# Antibody Fv mutants against a bacterial secondary thiamine-phosphate synthase enzyme

An arginine flanked by two others on a strand marked the binding site on this bacterial secondary thiamine-phosphate synthase enzyme. All structures and binding effects here were computed, not measured.

Target: MQEFSLSTPAEGFIDITGKVNEALSASGIKNGICLVFVPHTTAGVTINENADPAVVTDMLAAFSLLVPDIAYRHQEGNSPAHIKASLVGSSVSLPVINGTMRLGTWQGIYFCEFDGPRRRRVCVSFVGG

Starting Fv: VH: QVQLQESGPGLVKPSETLSLTCTVSGFPIGPDEYHWVRQAPGKGLEWLGVILDTGSHNYNTPFTSRLTISVDTSKNQFSLKLSSVTAADTAVYYCAREHDGFNAHWGQGTLVTVSS VL: EIVLTQSPDFQSVTPKEKVTITCRASQSVGPFLHWYQQKPDQSPKLLIKHATTLLSGIPSRFSGSGSGTDFTLTINSLEAEDAATYYCQQDLETPFTFGQGTKLEIK

Modelled complex:
Amino acid sequence: MQEFSLSTPAEGFIDITGKVNEALSASGIKNGICLVFVPHTTAGVTINENADPAVVTDMLAAFSLLVPDIAYRHQEGNSPAHIKASLVGSSVSLPVINGTMRLGTWQGIYFCEFDGPRRRRVCVSFVGG
Amino acid sequence: QVQLQESGPGLVKPSETLSLTCTVSGFPIGPDEYHWVRQAPGKGLEWLGVILDTGSHNYNTPFTSRLTISVDTSKNQFSLKLSSVTAADTAVYYCAREHDGFNAHWGQGTLVTVSS
Amino acid sequence: EIVLTQSPDFQSVTPKEKVTITCRASQSVGPFLHWYQQKPDQSPKLLIKHATTLLSGIPSRFSGSGSGTDFTLTINSLEAEDAATYYCQQDLETPFTFGQGTKLEIK
């Protein structure tokens, strides 16, 4: 299991596929499962298209409409970020076959920041077999 | 109130190992980033490396063969060892804690002189 | 490695004047550029995070601007206590790097 940190913008999706590939290489695992976990309540992780950047742009715009600006009770004032993080989820898992992650041609692994700028952590775990 | 304090020998002989400890008080070592930075006399700041509370680390490229940073959460300390030192390693050494991208806590610094 | 180049290396300034210090990155760092102040025999002190965000307790005469590769620290009305060395620093990617520093003295 490995961890890394990254600098995140105020809000955005960061392609972390390369960092997860580095963790896979260091693990020596050839076949099994890769788990990517985001240990934060205002950020998440998802697998989505990394070929056309318009996809991320559209998703962020749509999320801002889906999470209305209402009178939230949370004293930190970042309830929209908590909601968005819950919508995308805090982990993804995918197969590792012959030393590679079984991602489709268009798939990348995105760290989803909703309450930045920050230094954030990502945990990457592998189960062999 | 978080405080960081560097400790260790102020004089180290060439070819030996420089060893420093940063003691964190006021807050337990947790999910933060713990840094070492040094500054040669009259020179600028040089980042040496970072360690997480889990032991995951990253070192500045010129130091990868000589530098070890470690963390001991039970003692609330993190440490630096720099092997095979020369006069070029004479510097003030700072430890620092980065929390959540907005908080930076620095120790007062300790001068380490490498001399025969 | 991302190299940060500050300008000028040294500046002697009259109190109450406006001071501008620049930092140029060898490649884009987005907003991940920070400014530190260091007075003689003291630890560095974070002034500005993420190019423009002034830290709590830092006087409002300090401001930061820029993104990508070109960044500026401005002191709008210099005070005597602002005599110090100023560093830019990036944390987009390791190794984290500092600029060479700009020493600011009072005339």
């Amino acid at each position: 299991m490995q961890e890394f940190s990254l600098s995140t913008p105020a809000e955005g999706f960061i392609d972390i596929t390369g960092k997860v590939n580095e963790a896979l290489s260091a693990s020596g695992i050839k076949n099994g499962i890769c788990l990517v976990f985001v240990p934060h309540t205002t950020a998440g992780v998802t697998i989505n298209e990394n070929a056309d950047p318009a996809v991320v742009t559209d998703m962020l715009a749509a999320f801002s409409l889906l999470v209305p600006d209402i009178a939230y009770r949370h004293q930190e004032g970042n309830s929209p970020a908590h909601i968005k993080a819950s919508l995308v989820g805090s982990s993804v898992s995918l197969p590792v076959i012959n030393g590679t992650m079984r991602l489709g041609t268009w798939q990348g692994i995105y760290f989803c920041e909703f309450d930045g700028p920050r230094r954030r952590r990502v945990c990457v775990s592998f189960v062999g077999g | 109130q978080v405080q960081l304090q560097e400790s260790g020998p102020g004089l180290v002989k060439p070819s030996e190992t420089l060893s420093l400890t940063c003691t964190v008080s006021g807050f337990p070592i947790g999910p933060d980033e713990y840094h070492w930075v040094r500054q040669a006399p009259g020179k600028g700041l040089e980042w040496l490396g970072v360690i997480l509370d889990t032991g995951s680390h990253n070192y500045n490229t010129p130091f990868t063969s000589r530098l070890t940073i470690s963390v001991d959460t039970s003692k609330n300390q993190f440490s630096l060892k720099l092997s095979s030192v020369t006069a070029a390693d004479t510097a003030v050494y700072y430890c620092a804690r980065e929390h959540d991208g907005f908080n930076a806590h620095w120790g007062q610094g300790t001068l380490v002189t490498v001399s025969s | 490695e991302i190299v940060l180049t500050q300008s000028p290396d040294f500046q002697s300034v009259t109190p109450k004047e406006k001071v501008t210090i620049t930092c140029r990155a060898s490649q884009s760092v987005g907003p991940f550029l920070h400014w530190y102040q260091q007075k003689p025999d003291q630890s560095p002190k974070l002034l500005i995070k993420h190019a423009t965000t002034l830290l709590s307790g830092i006087p409002s005469r300090f401001s930061g601007s820029g993104s990508g590769t070109d960044f500026t620290l401005t002191i709008n009305s210099l005070e005597a206590e602002d005599a110090a060395t100023y560093y830019c620093q990036q944390d987009l990617e390791t190794p984290f790097t500092f600029g060479q520093g700009t020493k600011l003295e009072i005339k």

Numbering is sequential along each chain. Binder residues carry VH or VL; all others are the target's.

## VH leucine 52 to threonine, VH threonine 54 to leucine

Swapping in this pair was predicted to weaken binding. These CDR-H2 positions had rested against Arg121 and Glu3, respectively. The mutant could not be placed reliably, leaving the cause unclear, and the start remained the working design.

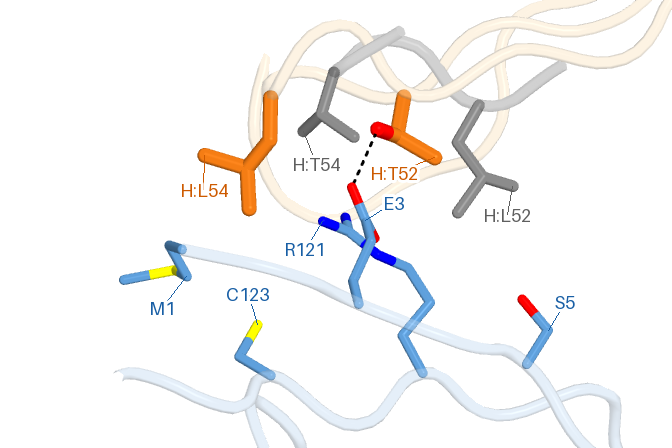
VH leucine 52 to threonine and threonine 54 to leucine near Glu3 and Arg121, with old side chains gray, new ones orange and target residues blue. Here and below, any dashes link polar atoms that lie close in one sampled model; the text goes by what most predictions agree on, which may be fewer bonds.

## VH glycine 101 to arginine, VL proline 31 to isoleucine

The modelled interface was likely better than the working design's, and both mutations were kept. In CDR-H3, glycine had only grazed Arg119. The arginine hydrogen-bonded to the Asp115 and Gly116 backbones, salt-bridged Asp115 and lay against Arg118 despite their like charges. VL Ile31 added nonpolar contact with Pro117. Either mutation could have helped.

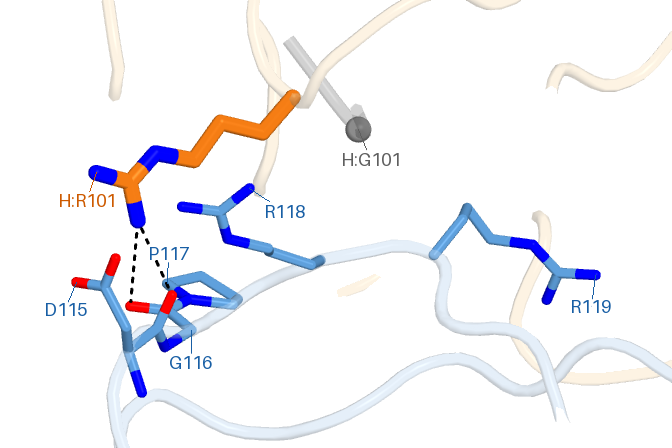
VH glycine 101 to arginine beside Asp115, Gly116 and Arg118.

## VH glutamate 33 to glycine

This mutant was predicted to underperform the working design by a wide margin and was dropped. The CDR-H1 glutamate had hydrogen-bonded to Ser5 and salt-bridged Arg119. Glycine offered no side chain for either, and no dependable binding mode emerged, suggesting a lost anchor.

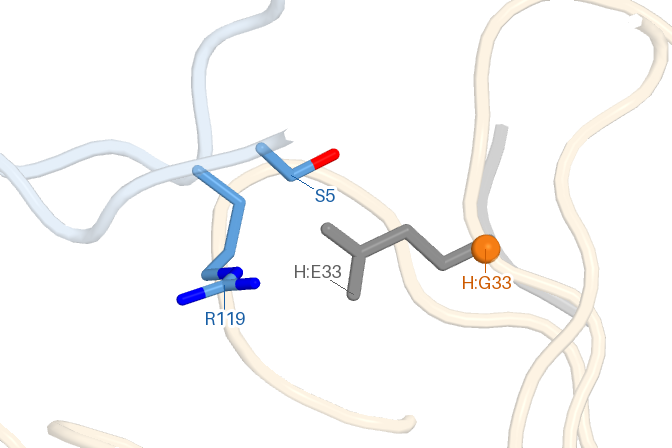
VH glutamate 33 to glycine, overlaid on the earlier pose, with Ser5 and Arg119.

## VL leucine 92 to glutamate

The computed hold on the target was essentially unchanged, so leucine stayed. It had brushed Ser7 and Arg119 from CDR-L3; glutamate brushed only Ser7 and found no charged partner. VH Arg101 lost its hydrogen bond to the Asp115 backbone.

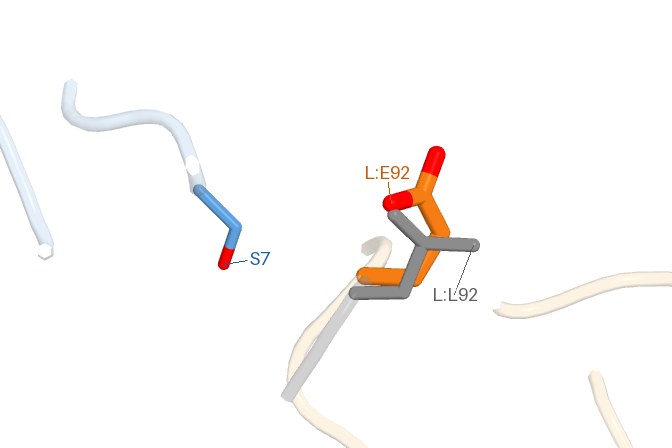
VL leucine 92 to glutamate near Ser7.

## VH leucine 52 to threonine, VH histidine 99 to aspartate

Together these gave a stronger predicted binder, which became the working design. VH Thr52 replaced packing against Glu3 with a hydrogen bond and still met Arg121. VH position 99 made no lasting contact before or after, but its neighbours gained: VH Glu98 salt-bridged Arg119, VH Asp100 paired backbones with Arg119, and VH Arg101 salt-bridged Glu76.

VH Thr54 left Glu3, and VH Arg101 released the Asp115 backbone. The aspartate may have reshaped CDR-H3, though it was never tested alone.

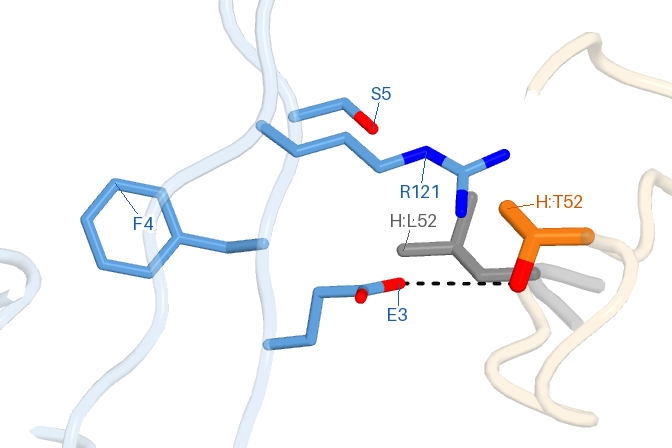
VH leucine 52 to threonine beside Glu3 and Arg121.

## VH serine 56 to isoleucine, VL leucine 92 to threonine

The predicted interface was likely worse, and neither mutation was kept. VH Ile56 touched Glu3 as serine had, while VL Thr92 lost a faint contact with Ser7. Both VH Phe102 and VL Ile31 came away from Pro117, a possible indirect cost.

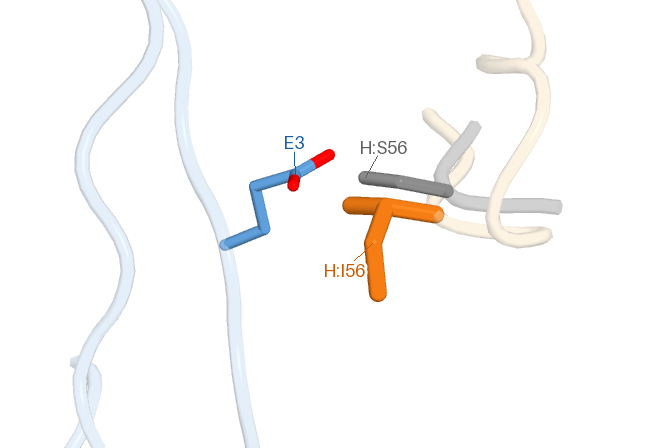
VH serine 56 to isoleucine beside Glu3.

## VH glutamate 98 to aspartate, VL isoleucine 31 to leucine

This mutant trailed the working design in predicted binding and was set aside. Aspartate, one methylene shorter, lost the Arg119 salt bridge, and the differently branched leucine lost Pro117. VL Asp91 also gave up its packing and salt bridge with Arg119. A salt bridge gained between VH Arg101 and Asp115 apparently did not compensate.

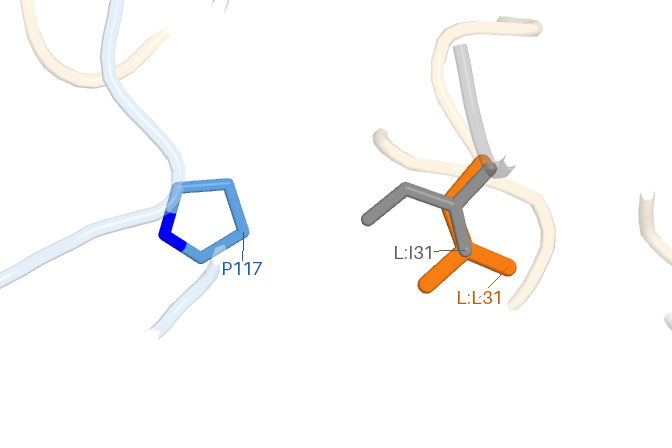
VL isoleucine 31 to leucine near Pro117.

## VH proline 31 to tryptophan, VH phenylalanine 102 to glutamine

The modelled grip stayed about the same, and the working design stood. VH Trp31 kept a backbone hydrogen bond to Arg121 and added packing there and on Pro39; the VH Gly30 backbone also bonded to Arg121. VH Gln102 retained Arg119 but lost Ser7, Pro117 and Arg118, and three other contacts with Arg119 disappeared. Gains and losses may have cancelled.

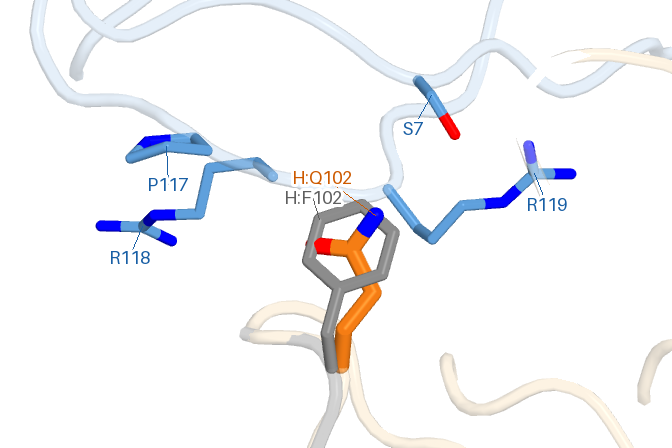
VH phenylalanine 102 to glutamine with Ser7, Pro117, Arg118 and Arg119.

## VL aspartate 91 to serine

Swapping in serine was predicted to strengthen binding, and it was carried forward. This CDR-L3 position kept its backbone hydrogen bond to Ser7 but lost every contact with Arg119, including a salt bridge. VH Glu98 lost its bridge too. The contacts did not explain the improvement.

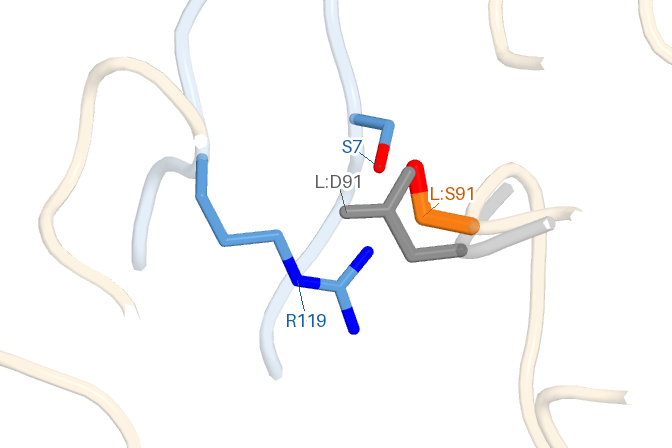
VL aspartate 91 to serine with Ser7 and Arg119.

## VH glycine 30 to tyrosine, VL phenylalanine 32 to methionine

The computed interface was likely poorer, and the pair was dropped. VH Tyr30 turned a glancing contact with Arg121 into packing, and VL Met32 still met Ser7 and Thr8. However, VL Ile31 lost Pro117. The phenylalanine ring may have supported CDR-L1, although the two effects were not separated.

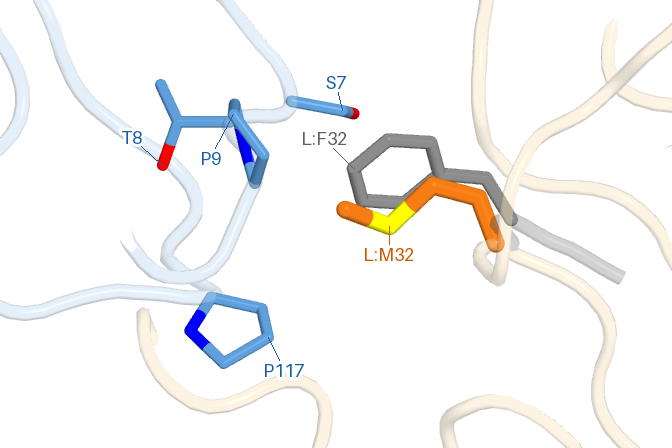
VL phenylalanine 32 to methionine with Ser7, Thr8 and Pro117.

## VH serine 56 to threonine, VH phenylalanine 102 to leucine

This mutant roughly matched the working design in predicted binding and was not adopted. VH Thr56 preserved a hydroxyl and still hydrogen-bonded to Glu3. VH Leu102 only skimmed Arg119, where phenylalanine had covered Ser7, Arg118 and Arg119, suggesting that some of this packing was dispensable.

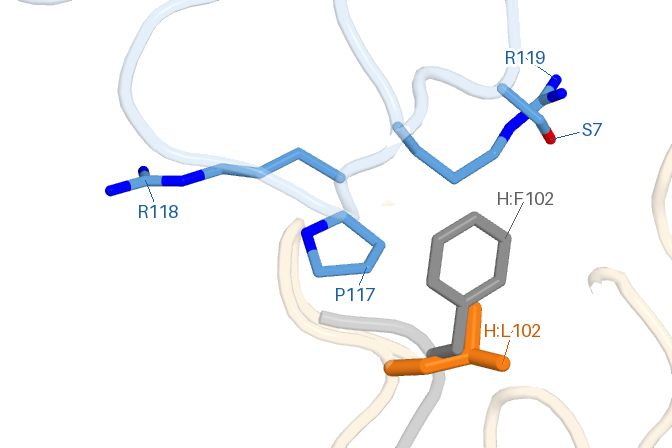
VH phenylalanine 102 to leucine with Ser7, Arg118 and Arg119.

## VH glutamate 98 to leucine

With leucine, the predicted hold tightened, and the mutation was kept. The glutamate no longer had a steady target partner, and leucine met Arg119 only lightly. VL Ser91 gained a backbone hydrogen bond to Arg119, while VH Phe102 left Ser7 and Arg118. Removing an unpaired charge may have lowered the cost of shedding water.

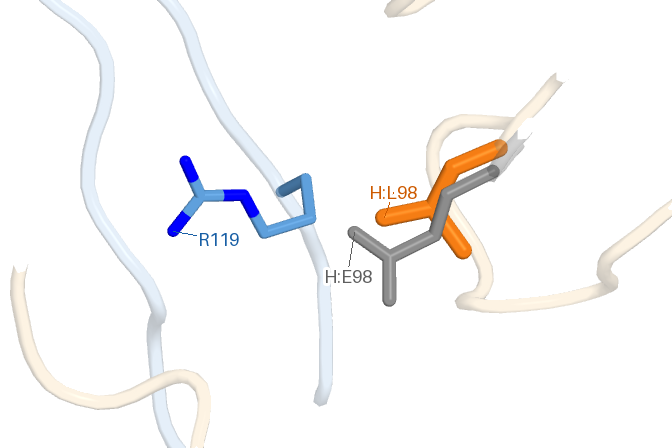
VH glutamate 98 to leucine near Arg119.

## VH glutamate 33 to tyrosine, VH threonine 52 to aspartate

These swaps left a far weaker predicted binder, which was rejected. No trustworthy pose emerged. Tyrosine removed the charge that had paired with Arg119. Aspartate replaced a threonine that had touched Arg121 and bonded to Glu3, possibly repelling the latter. Either could have hurt, though the result echoed glycine at VH position 33.

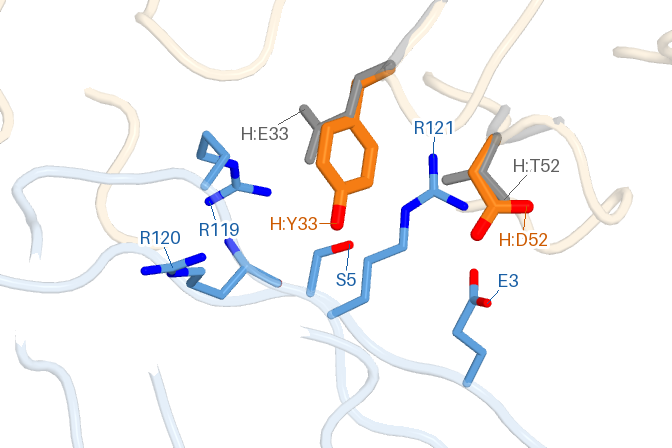
VH glutamate 33 to tyrosine and threonine 52 to aspartate, overlaid on the earlier pose, with Glu3, Arg119 and Arg121.

## VH threonine 52 to leucine, VL histidine 50 to leucine

The modelled interface likely improved, and both mutations entered the working design. The restored VH Leu52 traded the Glu3 hydrogen bond for packing and kept Arg121. In CDR-L2, VL Leu50 lay against Pro117 as histidine had, perhaps suiting that nonpolar ring better. Packing also appeared between VH Thr54 and Glu3, VH Leu98 and Arg119, and VH Phe102 and Ser7. Neither mutation could be credited alone.

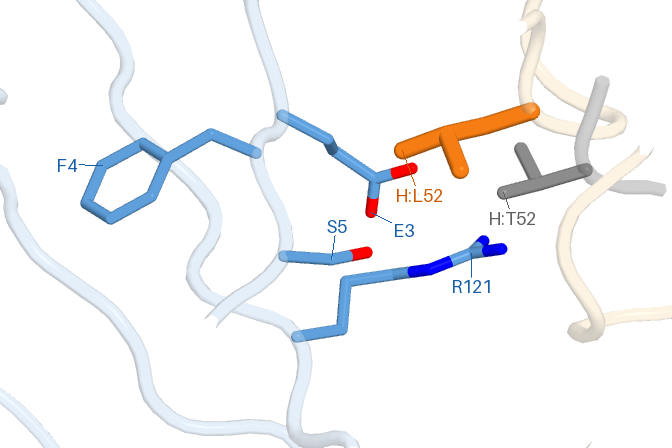
VH threonine 52 to leucine beside Glu3 and Arg121.

## VH arginine 101 to tyrosine, VL threonine 94 to glutamate

This mutant was computed to bind about as well as the working design, which was retained. VH Tyr101 lost the Glu76 salt bridge but replaced a like-charge approach to Arg118 with a hydrogen bond. VL Glu94 exchanged a slight touch on Lys19 for a salt bridge with Arg119, and VH Glu33 settled against Ser5. The changes seemingly balanced.

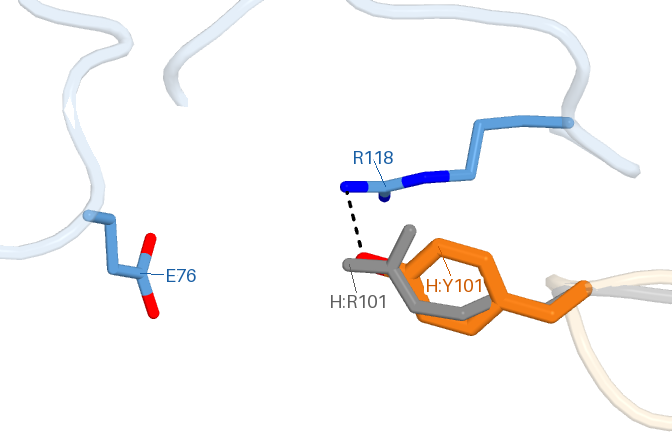
VH arginine 101 to tyrosine with Glu76 and Arg118.

## VL glycine 30 to aspartate, VL leucine 92 to glutamate

The expected hold was about unchanged, and neither mutation was kept. VL position 30 had no stable contact either way, and VL Glu92 lost leucine's marginal touch on Ser7. Both acids probably faced solvent.

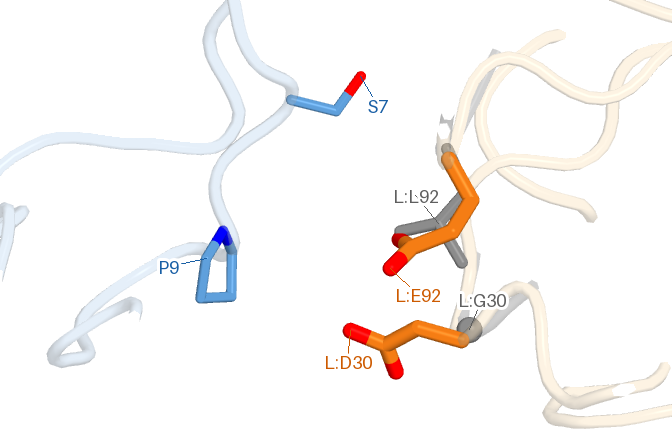
VL glycine 30 to aspartate and leucine 92 to glutamate near Ser7 and Pro9.

## The final design and what the predictions favored

The best design carried VH Leu98, Asp99 and Arg101 and VL Ile31, Leu50 and Ser91. It was predicted to bind far better than the start, with a confidently modelled interface.

Final Fv: VH: QVQLQESGPGLVKPSETLSLTCTVSGFPIGPDEYHWVRQAPGKGLEWLGVILDTGSHNYNTPFTSRLTISVDTSKNQFSLKLSSVTAADTAVYYCARLDDRFNAHWGQGTLVTVSS VL: EIVLTQSPDFQSVTPKEKVTITCRASQSVGIFLHWYQQKPDQSPKLLIKLATTLLSGIPSRFSGSGSGTDFTLTINSLEAEDAATYYCQQSLETPFTFGQGTKLEIK

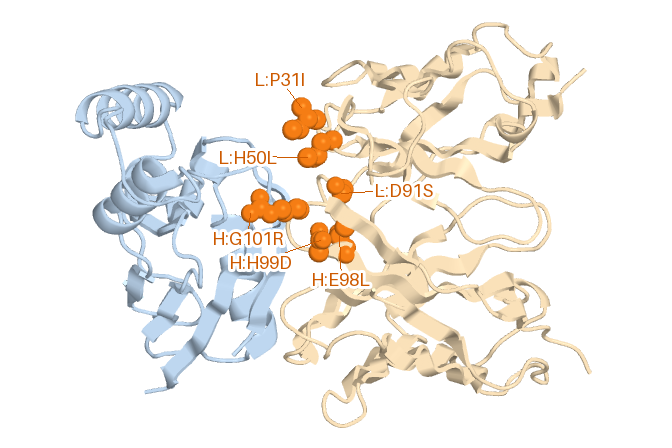
The final complex, with the target pale blue, the binder pale orange and side chains differing from the start as orange spheres.

The predictions favored a well-placed acid for each target arginine: VH Glu33 for Arg119, VH Asp53 for Arg121 and VH Asp100 for Arg118. Only VH Glu33 was varied, and both mutants lacking it fared far worse. Further acids around Arg119 were not preferred: VH Leu98 and VL Ser91 each outranked one.

Around these charges, the favored design placed nonpolar side chains: VL Ile31 and Leu50 on Pro117, and VL Phe32 on Ser7 and Thr8. Glu3 was met by VH Leu52 and the small hydroxyl-bearing VH Thr54 and Ser56. VH positions 101 and 102 accepted alternatives in paired mutations, and VL position 92 tolerated glutamate.

The predictions argued against removing VH Glu33 and, less firmly because the mutations came in pairs, against larger hydrophobic residues at VH positions 54 and 56 or changes that pulled VL Ile31 off Pro117.